# Nanobody design against a PqqD family protein

The target was a PqqD family protein from the Bacillus cereus group, possibly a single domain of it.

Target sequence: MIEKYQIASHLIMRENDAALFDSSTFQIMKFNPTGFNLLLYLQKKECSFDEYREFANAQGISEEDFSSFFKKCLNQGIILLSKE

Starting nanobody, numbered sequentially along the chain: QVQLVESGGGPVEAGGSLRLSCAASGRTSSIWYMAWFRQAPGKEREFLSVLEWEGGTTSIADSVKGRFTMSRDPAKITVYLQMNGLKPEDTAVYYCAAIYFGFGVTRVRVEDIDDWGQGTQVTVSS

Predicted complex (target, then binder):
Amino acid sequence: MIEKYQIASHLIMRENDAALFDSSTFQIMKFNPTGFNLLLYLQKKECSFDEYREFANAQGISEEDFSSFFKKCLNQGIILLSKE
Amino acid sequence: QVQLVESGGGPVEAGGSLRLSCAASGRTSSIWYMAWFRQAPGKEREFLSVLEWEGGTTSIADSVKGRFTMSRDPAKITVYLQMNGLKPEDTAVYYCAAIYFGFGVTRVRVEDIDDWGQGTQVTVSS
């Protein structure tokens, strides 16, 4: 079984200012354009780690930069392992 | 979002030292990295250093490695740039920068910056 990842369901994407709105706390989290594009991809499609890494690499993002981004998003609860 | 205020610039003689400070205020929980850049007249902004806020890990540009050191005071949401062995070539406006989202921990591009400070002038006389 391949594990897949998704954006936390209570976070709402705001494309006009590259932000996530936390619908549970009403807080806004801003991102730089590169990070927001990675989140937009994951918003449209749940991905395995390998699929997501391949997308990032195709955008010119190094393995090191992607790993740092992914780790931080997991630690902050922005990206979660998908549940049934 | 956040407000960034640099201080500690000024005139200094070649071979001297300065410590720059940058205090962050406002919605500082959004900060994942803080960085120092500089801009000499007629030049593009040059990356100097970046600090990962959560872990305190720093990275510094090769051009200033061994002379410049970045550090932080997490109690005040403040970062510092210690500059030793200053040269006339270091004359520039020095900018503090904030990145809300971690990307590229070893090298930061200008387009990755979410908020800039107003800058502080460093002038190194020969």
């Amino acid at each position: 079984m391949i594990e897949k990842y998704q954006i936390a369901s209570h976070l709402i994407m705001r494309e006009n200012d590259a932000a996530l709105f936390d619908s549970s706390t009403f807080q806004i989290m801003k991102f730089n354009p590169t990070g927001f594009n990675l989140l937009l991809y994951l918003q449209k499609k749940e991905c395995s780690f390998d699929e997501y890494r391949e997308f990032a690499n195709a955008q010119g993002i190094s393995e090191e930069d992607f790993s740092s981004f992914f780790k931080k998003c997991l630690n902050q609860g922005i990206i979660l392992l998908s549940k049934e | 979002q956040v407000q960034l205020v640099e201080s500690g610039g000024g005139p200094v003689e070649a071979g001297g030292s300065l410590r720059l400070s940058c205090a962050a205020s406002g919605r500082t929980s959004s900060i994942w990295y803080m960085a120092w850049f500089r801009q000499a007249p007629g030049k593009e902004r040059e990356f100097l250093s970046v600090l990962e806020w959560e872990g305190g890990t720093t990275s510094i540009a090769d051009s200033v490695k061994g002379r410049f050191t970045m550090s932080r005071d997490p109690a005040k949401i403040t970062v510092y740039l210690q500059m030793n062995g200053l040269k006339p070539e270091d004359t520039a406006v020095y900018y503090c920068a904030a990145i809300y989202f971690g990307f590229g921990v070893t090298r930061v591009r200008v387009e990755d910056i979410d908020d800039w400070g107003q800058g502080t002038q460093v002038t190194v006389s020969s």

All structures and effects on binding described here came from computation, and none was measured in an experiment.

## CDR3 and the target's helices

Trial 1 made the CDR3 mutation F103I, which was predicted to improve binding. The starting nanobody had no reliable docking position, whereas I103 now packed against target T34, L38, D65 and F69, with a backbone hydrogen bond to N32. A compact, branched side chain probably fitted this partly hydrophobic site better than a ring. This became the working design.

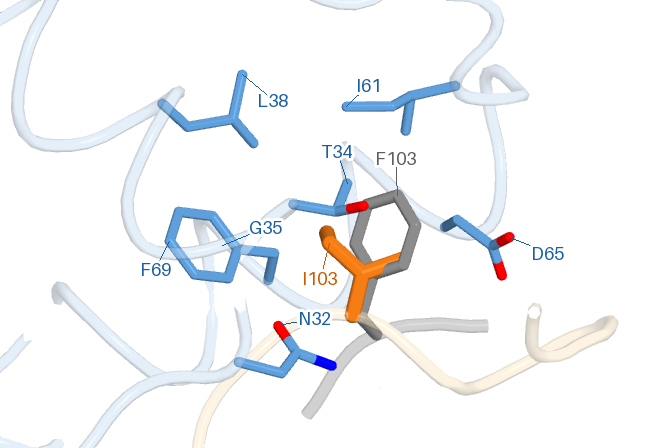
F103I beside target N32, T34, L38, D65 and F69, with the old side chain gray, the new one orange and the target blue. Only one of the repeated predictions is pictured each time, with dashes for its possible hydrogen bonds; the text follows the consensus of the predictions, so the two can differ.

With I103D, trial 2 ranked far lower and was dropped. The model could no longer place the nanobody with confidence. Aspartate offered little nonpolar surface to target L38 and F69, and likely brought an unfavorable charge close to D65.

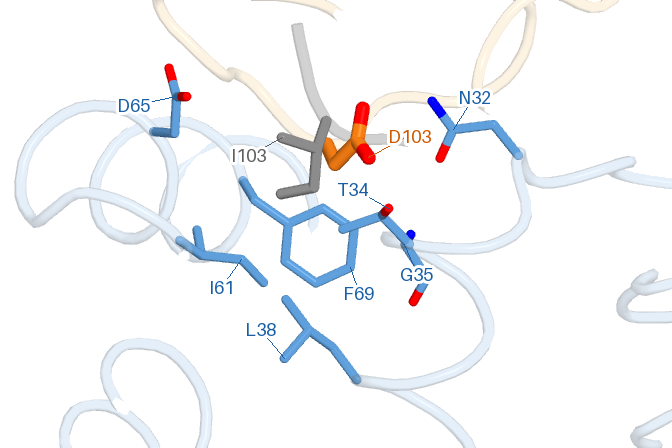
I103D overlaid on the earlier pose, with target T34, L38, D65 and F69.

Trial 3 combined Y33F, I103D and R109T, and was much less likely to bind, by the model. Y33 in CDR1 had grazed target S68 and K72, and R109 in CDR3 had hydrogen-bonded to T34. No dependable complex remained, but I103D alone had done the same, so the other two mutations could not be judged. None was kept.

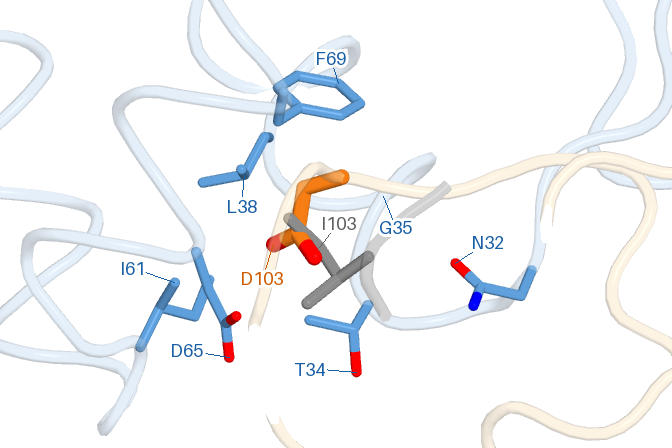
I103D overlaid on the earlier pose, near target N32, L38 and F69.

## The target's strand and the loop around N32

In trial 4, F101E, G104E and R109Q, all in CDR3, were together expected to hurt greatly. F101 had packed along target M29, K30 and F31, pairing backbone to backbone with K30 and N32. G104 had no stable contact, and R109 had bonded to T34. Losing the ring may explain why the docking became uncertain, though no mutation was isolated. The set was discarded.

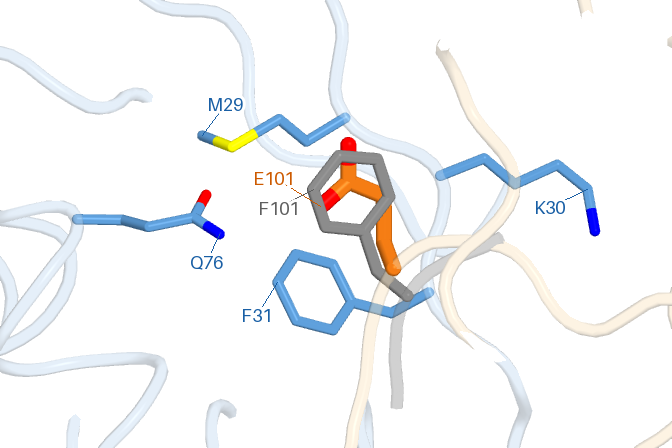
F101E overlaid on the earlier pose, with target M29, K30 and F31.

Trial 5 paired G102K with D112G in CDR3, ranked far lower and was set aside. G102 had lain lightly against target F31, N32, G35 and F69, while D112 had hydrogen-bonded to N32 and T34. Either crowding by lysine or loss of the carboxylate could have left the complex undefined.

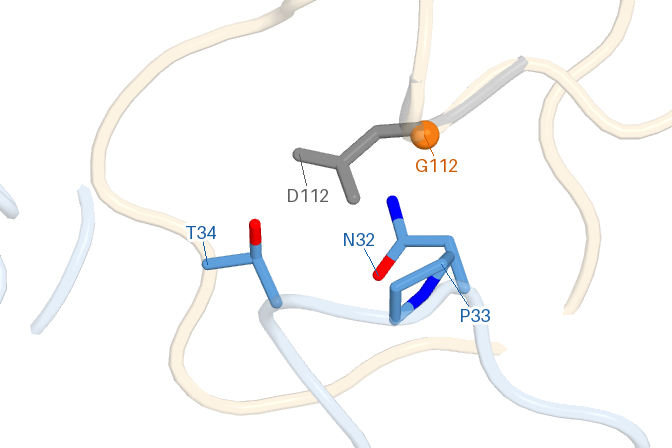
D112G overlaid on the earlier pose, with target N32, P33 and T34.

E54P, I99T and G102D, in trial 6, were predicted to impair binding severely. They removed the salt bridge from E54 in CDR2 to target K72, shrank the CDR3 side chain packed on N32, and put a charge at the close-lying glycine. With no trustworthy pose, their effects could not be separated, and the working design stood.

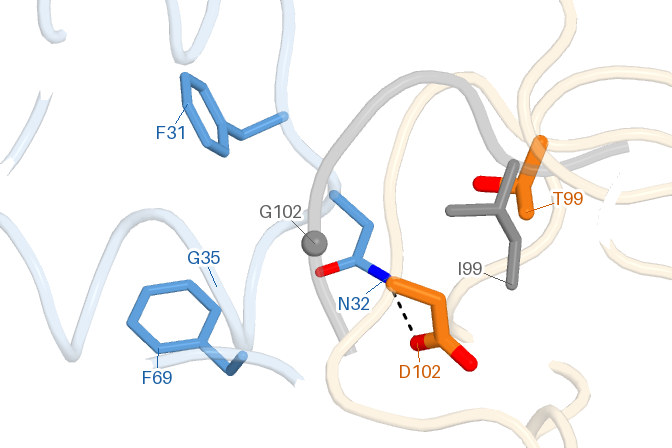
G102D and I99T beside target F31, N32, G35 and F69.

Trial 7 introduced I99Y, F101L and E111R into CDR3, leaving the nanobody far less likely to bind, by the model. I99 had rested on target N32, F101 had covered M29 to F31, and E111 had only brushed P33. Added bulk, a missing ring or the reversed charge could each have unsettled the docking. These were not retained.

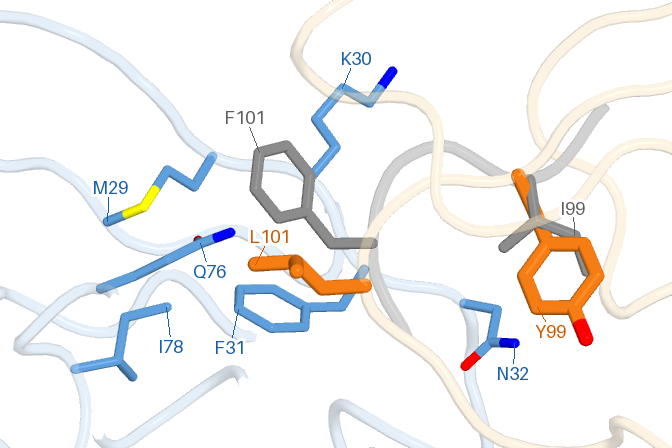
F101L and I99Y with target M29, K30, F31 and N32.

## The rim and the contacts at T34

Trial 8, E54D in CDR2, ranked higher and became the working design. The shorter acid made only slight contact with target K72, where glutamate had formed a salt bridge. The contacts did not explain the gain, but they suggested that this bridge was dispensable.

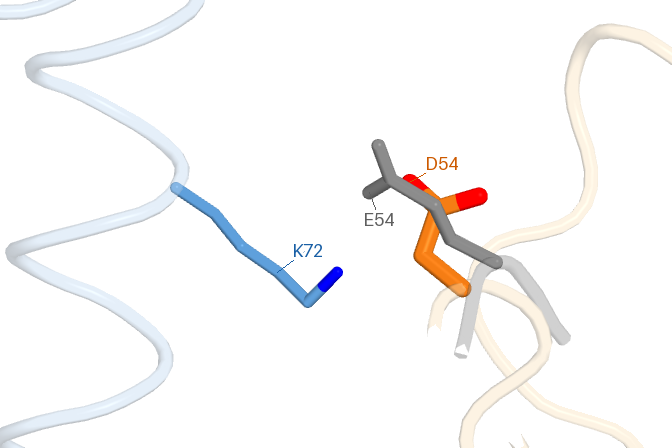
E54D beside target K72.

R27Y in CDR1, with Y100S and V110M in CDR3, was expected to help in trial 9. S100 kept the packing on target K30 and added a backbone hydrogen bond to N32, although F101 lost its backbone bond to K30. Position 27 gave up a faint contact with target Q27, and position 110 had no steady contact before or after. No single mutation could be credited, and all three were carried forward.

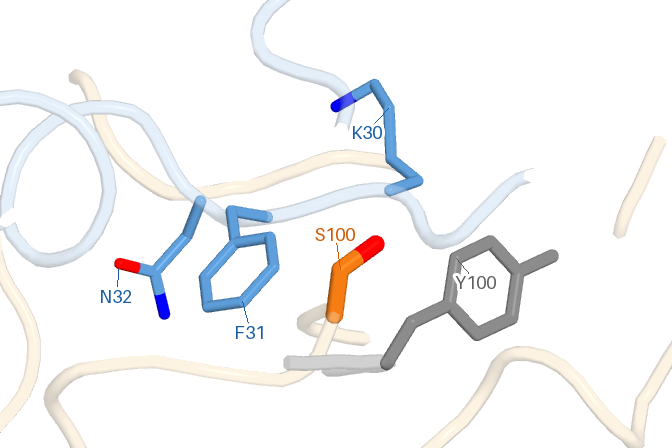
Y100S with target K30, F31 and N32.

Trial 10 made D112Y, which was predicted to impair binding sharply and was rejected. D112 had packed on target N32, P33 and T34, hydrogen-bonding to both the backbone and side chain of T34. A small carboxylate suits such a spot near the start of a helix, where backbone NH groups are exposed. Tyrosine presumably could not reproduce that geometry, and no clear pose emerged.

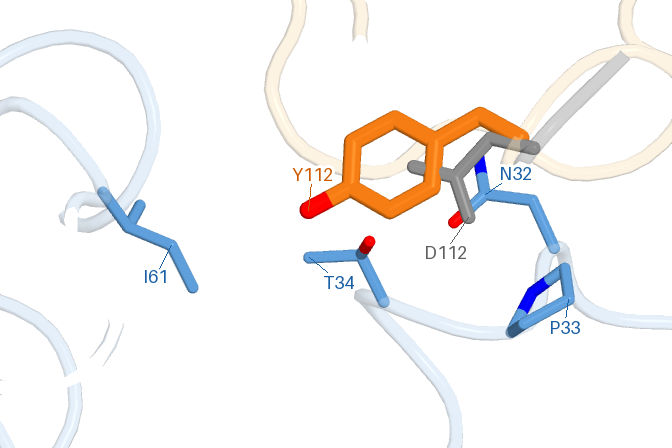
D112Y overlaid on the earlier pose, with target N32, P33 and T34.

D112M, in trial 11, ranked far lower and was not kept. Methionine is slimmer and more flexible than tyrosine, yet the docking again became unreliable. This pointed to the lost hydrogen bonds with target T34 as a likelier cause than bulk alone.

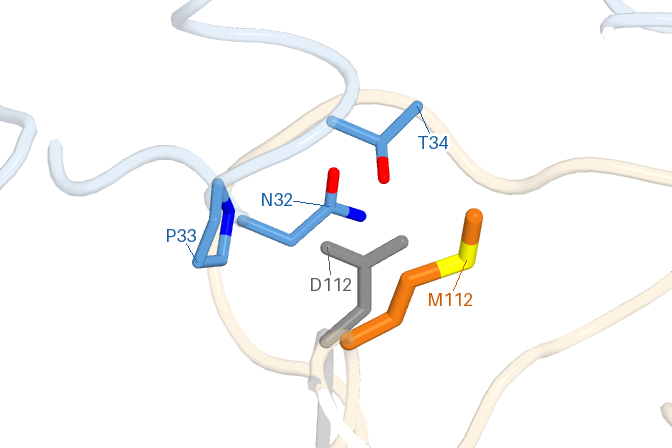
D112M overlaid on the earlier pose, near target N32, P33 and T34.

Trial 12 brought S100Q and R109P together and was more likely to bind, by the model. Both positions lost contacts: Q100 only skimmed target K30 and no longer bonded to N32, and P109 lacked arginine's hydrogen bond to the backbone of Q59. Elsewhere, nanobody D54 formed a salt bridge with target K72, F101 regained its backbone bond to K30, and D114 packed on N32. The pair may have acted indirectly through the shape of CDR3, and it joined the working design.

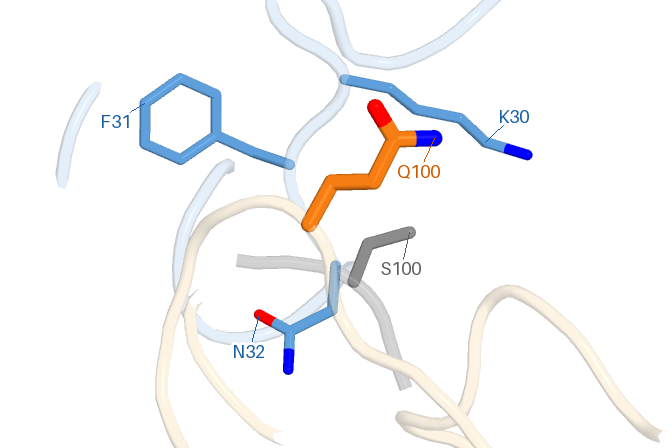
S100Q beside target K30, F31 and N32.

## The strand and the helix carrying D65 and S68

F101L on its own, in trial 13, was expected to hurt substantially. Leucine still packed on target M29, K30 and F31, but of the two backbone bonds only that to N32 survived. Nanobody D114 also lost its packing on N32, while Y33 gained a hydrogen bond to S68. A broad ring probably held CDR3 against the strand more effectively, and F101 stayed.

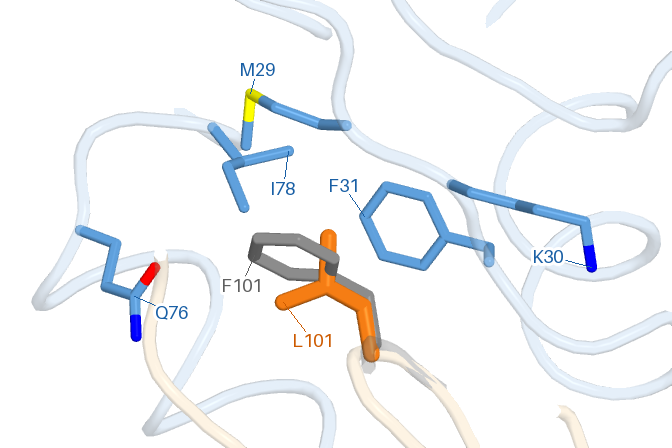
F101L with target M29, K30 and F31.

Trial 14 made V105K in CDR3, which was predicted to improve binding and was adopted. Lysine preserved valine's packing on target E64 and D65 and its backbone bond to D65, and also reached S68. Nanobody Y33 gained a hydrogen bond to S68 as well. A positive charge plausibly suited this acidic patch, although no salt bridge appeared.

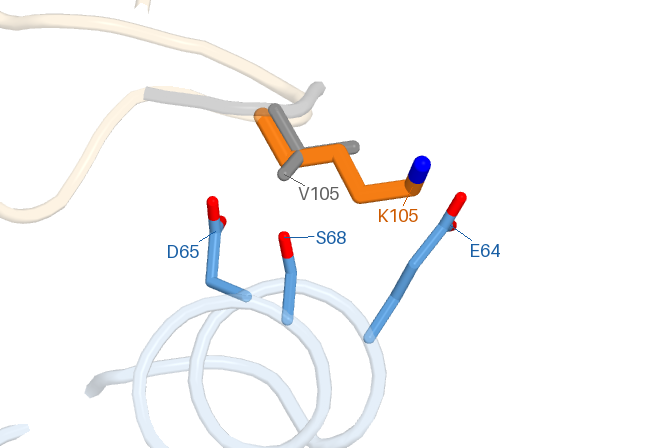
V105K beside target E64, D65 and S68.

Trial 15, Y33D in CDR1, ranked far lower, so tyrosine was retained. Y33 had hydrogen-bonded to target S68, and without it the model found no convincing complex. Aspartate may have been too short to reach, or poorly tolerated near the acidic patch.

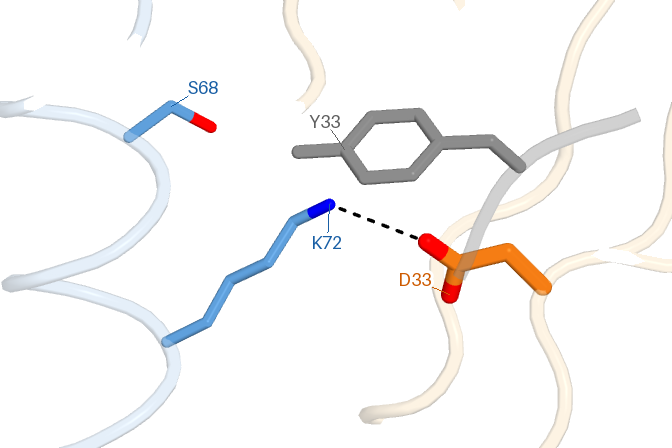
Y33D with target S68 and K72.

## The center of the interface

With E52L, I103L and D112Q, trial 16 was much less likely to bind, by the model. E52 in CDR2 had hydrogen-bonded to target S68 and formed a salt bridge with K72, neither of which leucine's side chain can do. The other mutations reshaped the packing on L38 and F69 and neutralized the acid at T34. The loss of a defined pose could not be assigned to any one, and all were dropped.

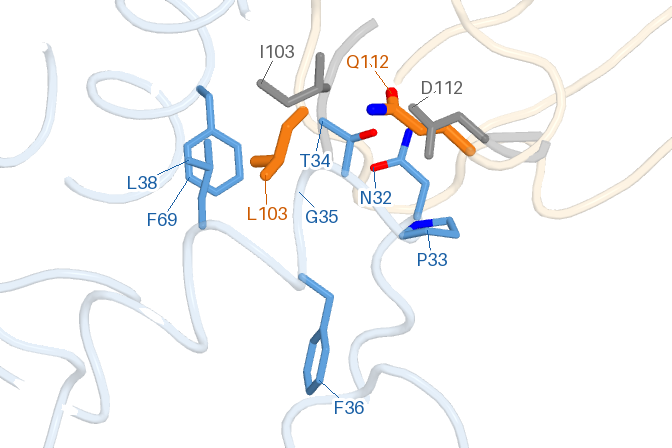
I103L and D112Q overlaid on the earlier pose, with target N32, T34, L38 and F69.

G102L, in trial 17, was predicted to impair binding heavily and was discarded. Glycine had nestled beside target F31, N32, G35 and F69. As in the combinations containing lysine or aspartate here, the docking became uncertain, suggesting little room for a side chain or a backbone shape that needed glycine.

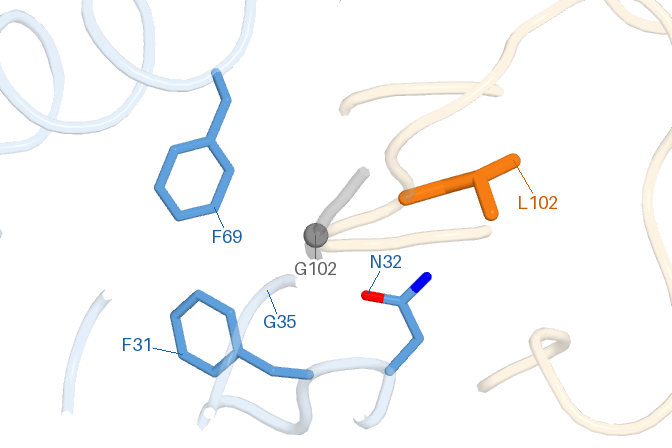
G102L beside target F31, N32, G35 and F69.

Trial 18 repeated I103D on the current working design, ranked far lower and was not taken forward. The packing on target T34, L38, D65 and F69 again gave way to an unresolved complex. The intervening gains evidently did not offset a charge at this site.

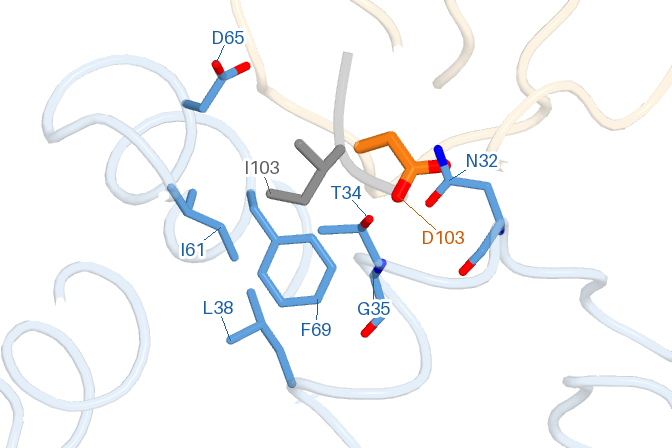
I103D overlaid on the earlier pose, among target T34, L38, D65 and F69.

In trial 19, F101Y ranked about the same, and the working design was left unchanged. Tyrosine kept the packing on target M29, K30 and F31 and both backbone bonds, and additionally touched I78. Compared with leucine, this suggested that the ring mattered and the hydroxyl was merely tolerated.

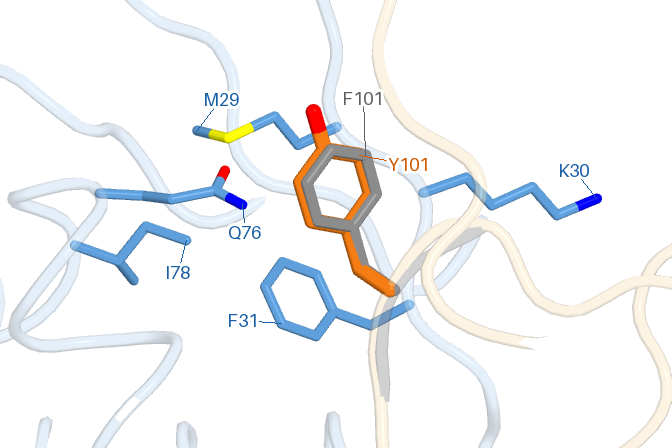
F101Y with target M29, K30, F31 and I78.

## The whole interface

The best design came from trial 14 and carried R27Y, E54D, Y100Q, F103I, V105K, R109P and V110M. It ranked far higher than the starting nanobody, with a confidently predicted interface.

Final sequence: QVQLVESGGGPVEAGGSLRLSCAASGYTSSIWYMAWFRQAPGKEREFLSVLEWDGGTTSIADSVKGRFTMSRDPAKITVYLQMNGLKPEDTAVYYCAAIQFGIGKTRVPMEDIDDWGQGTQVTVSS

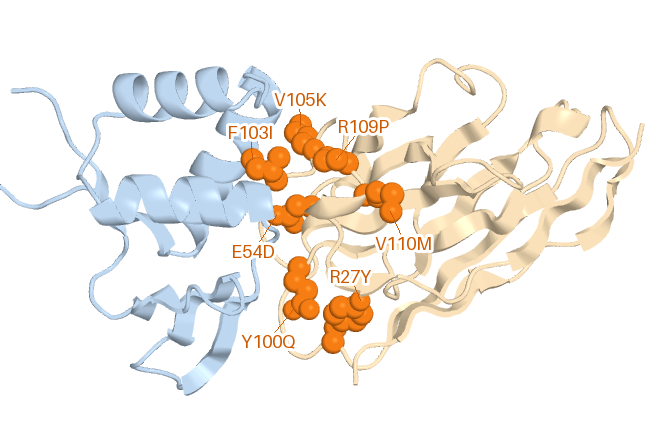
The final complex, with the target pale blue, the nanobody pale orange and side chains that differ from the start as orange spheres.

The predictions favored an interface carried mainly by CDR3. They preferred phenylalanine or tyrosine at 101 along target M29 to F31, glycine at 102, isoleucine at 103 against L38 and F69, and aspartate at 112 bonded to T34. Lysine at 105 was favored over valine beside target E64 and D65, and tyrosine at 33 over aspartate beside S68.

Other nanobody residues supported the modelled complex but were never tested individually. W32 packed on target F69, K72 and Q76, E52 engaged S68 and K72, I99 rested on N32, T106 hydrogen-bonded to D65, and D114 formed a salt bridge with K30.

The predictions argued against losing the ring at 101, adding bulk at 102, placing an acid or phenylalanine at 103, and replacing D112 with a large uncharged residue.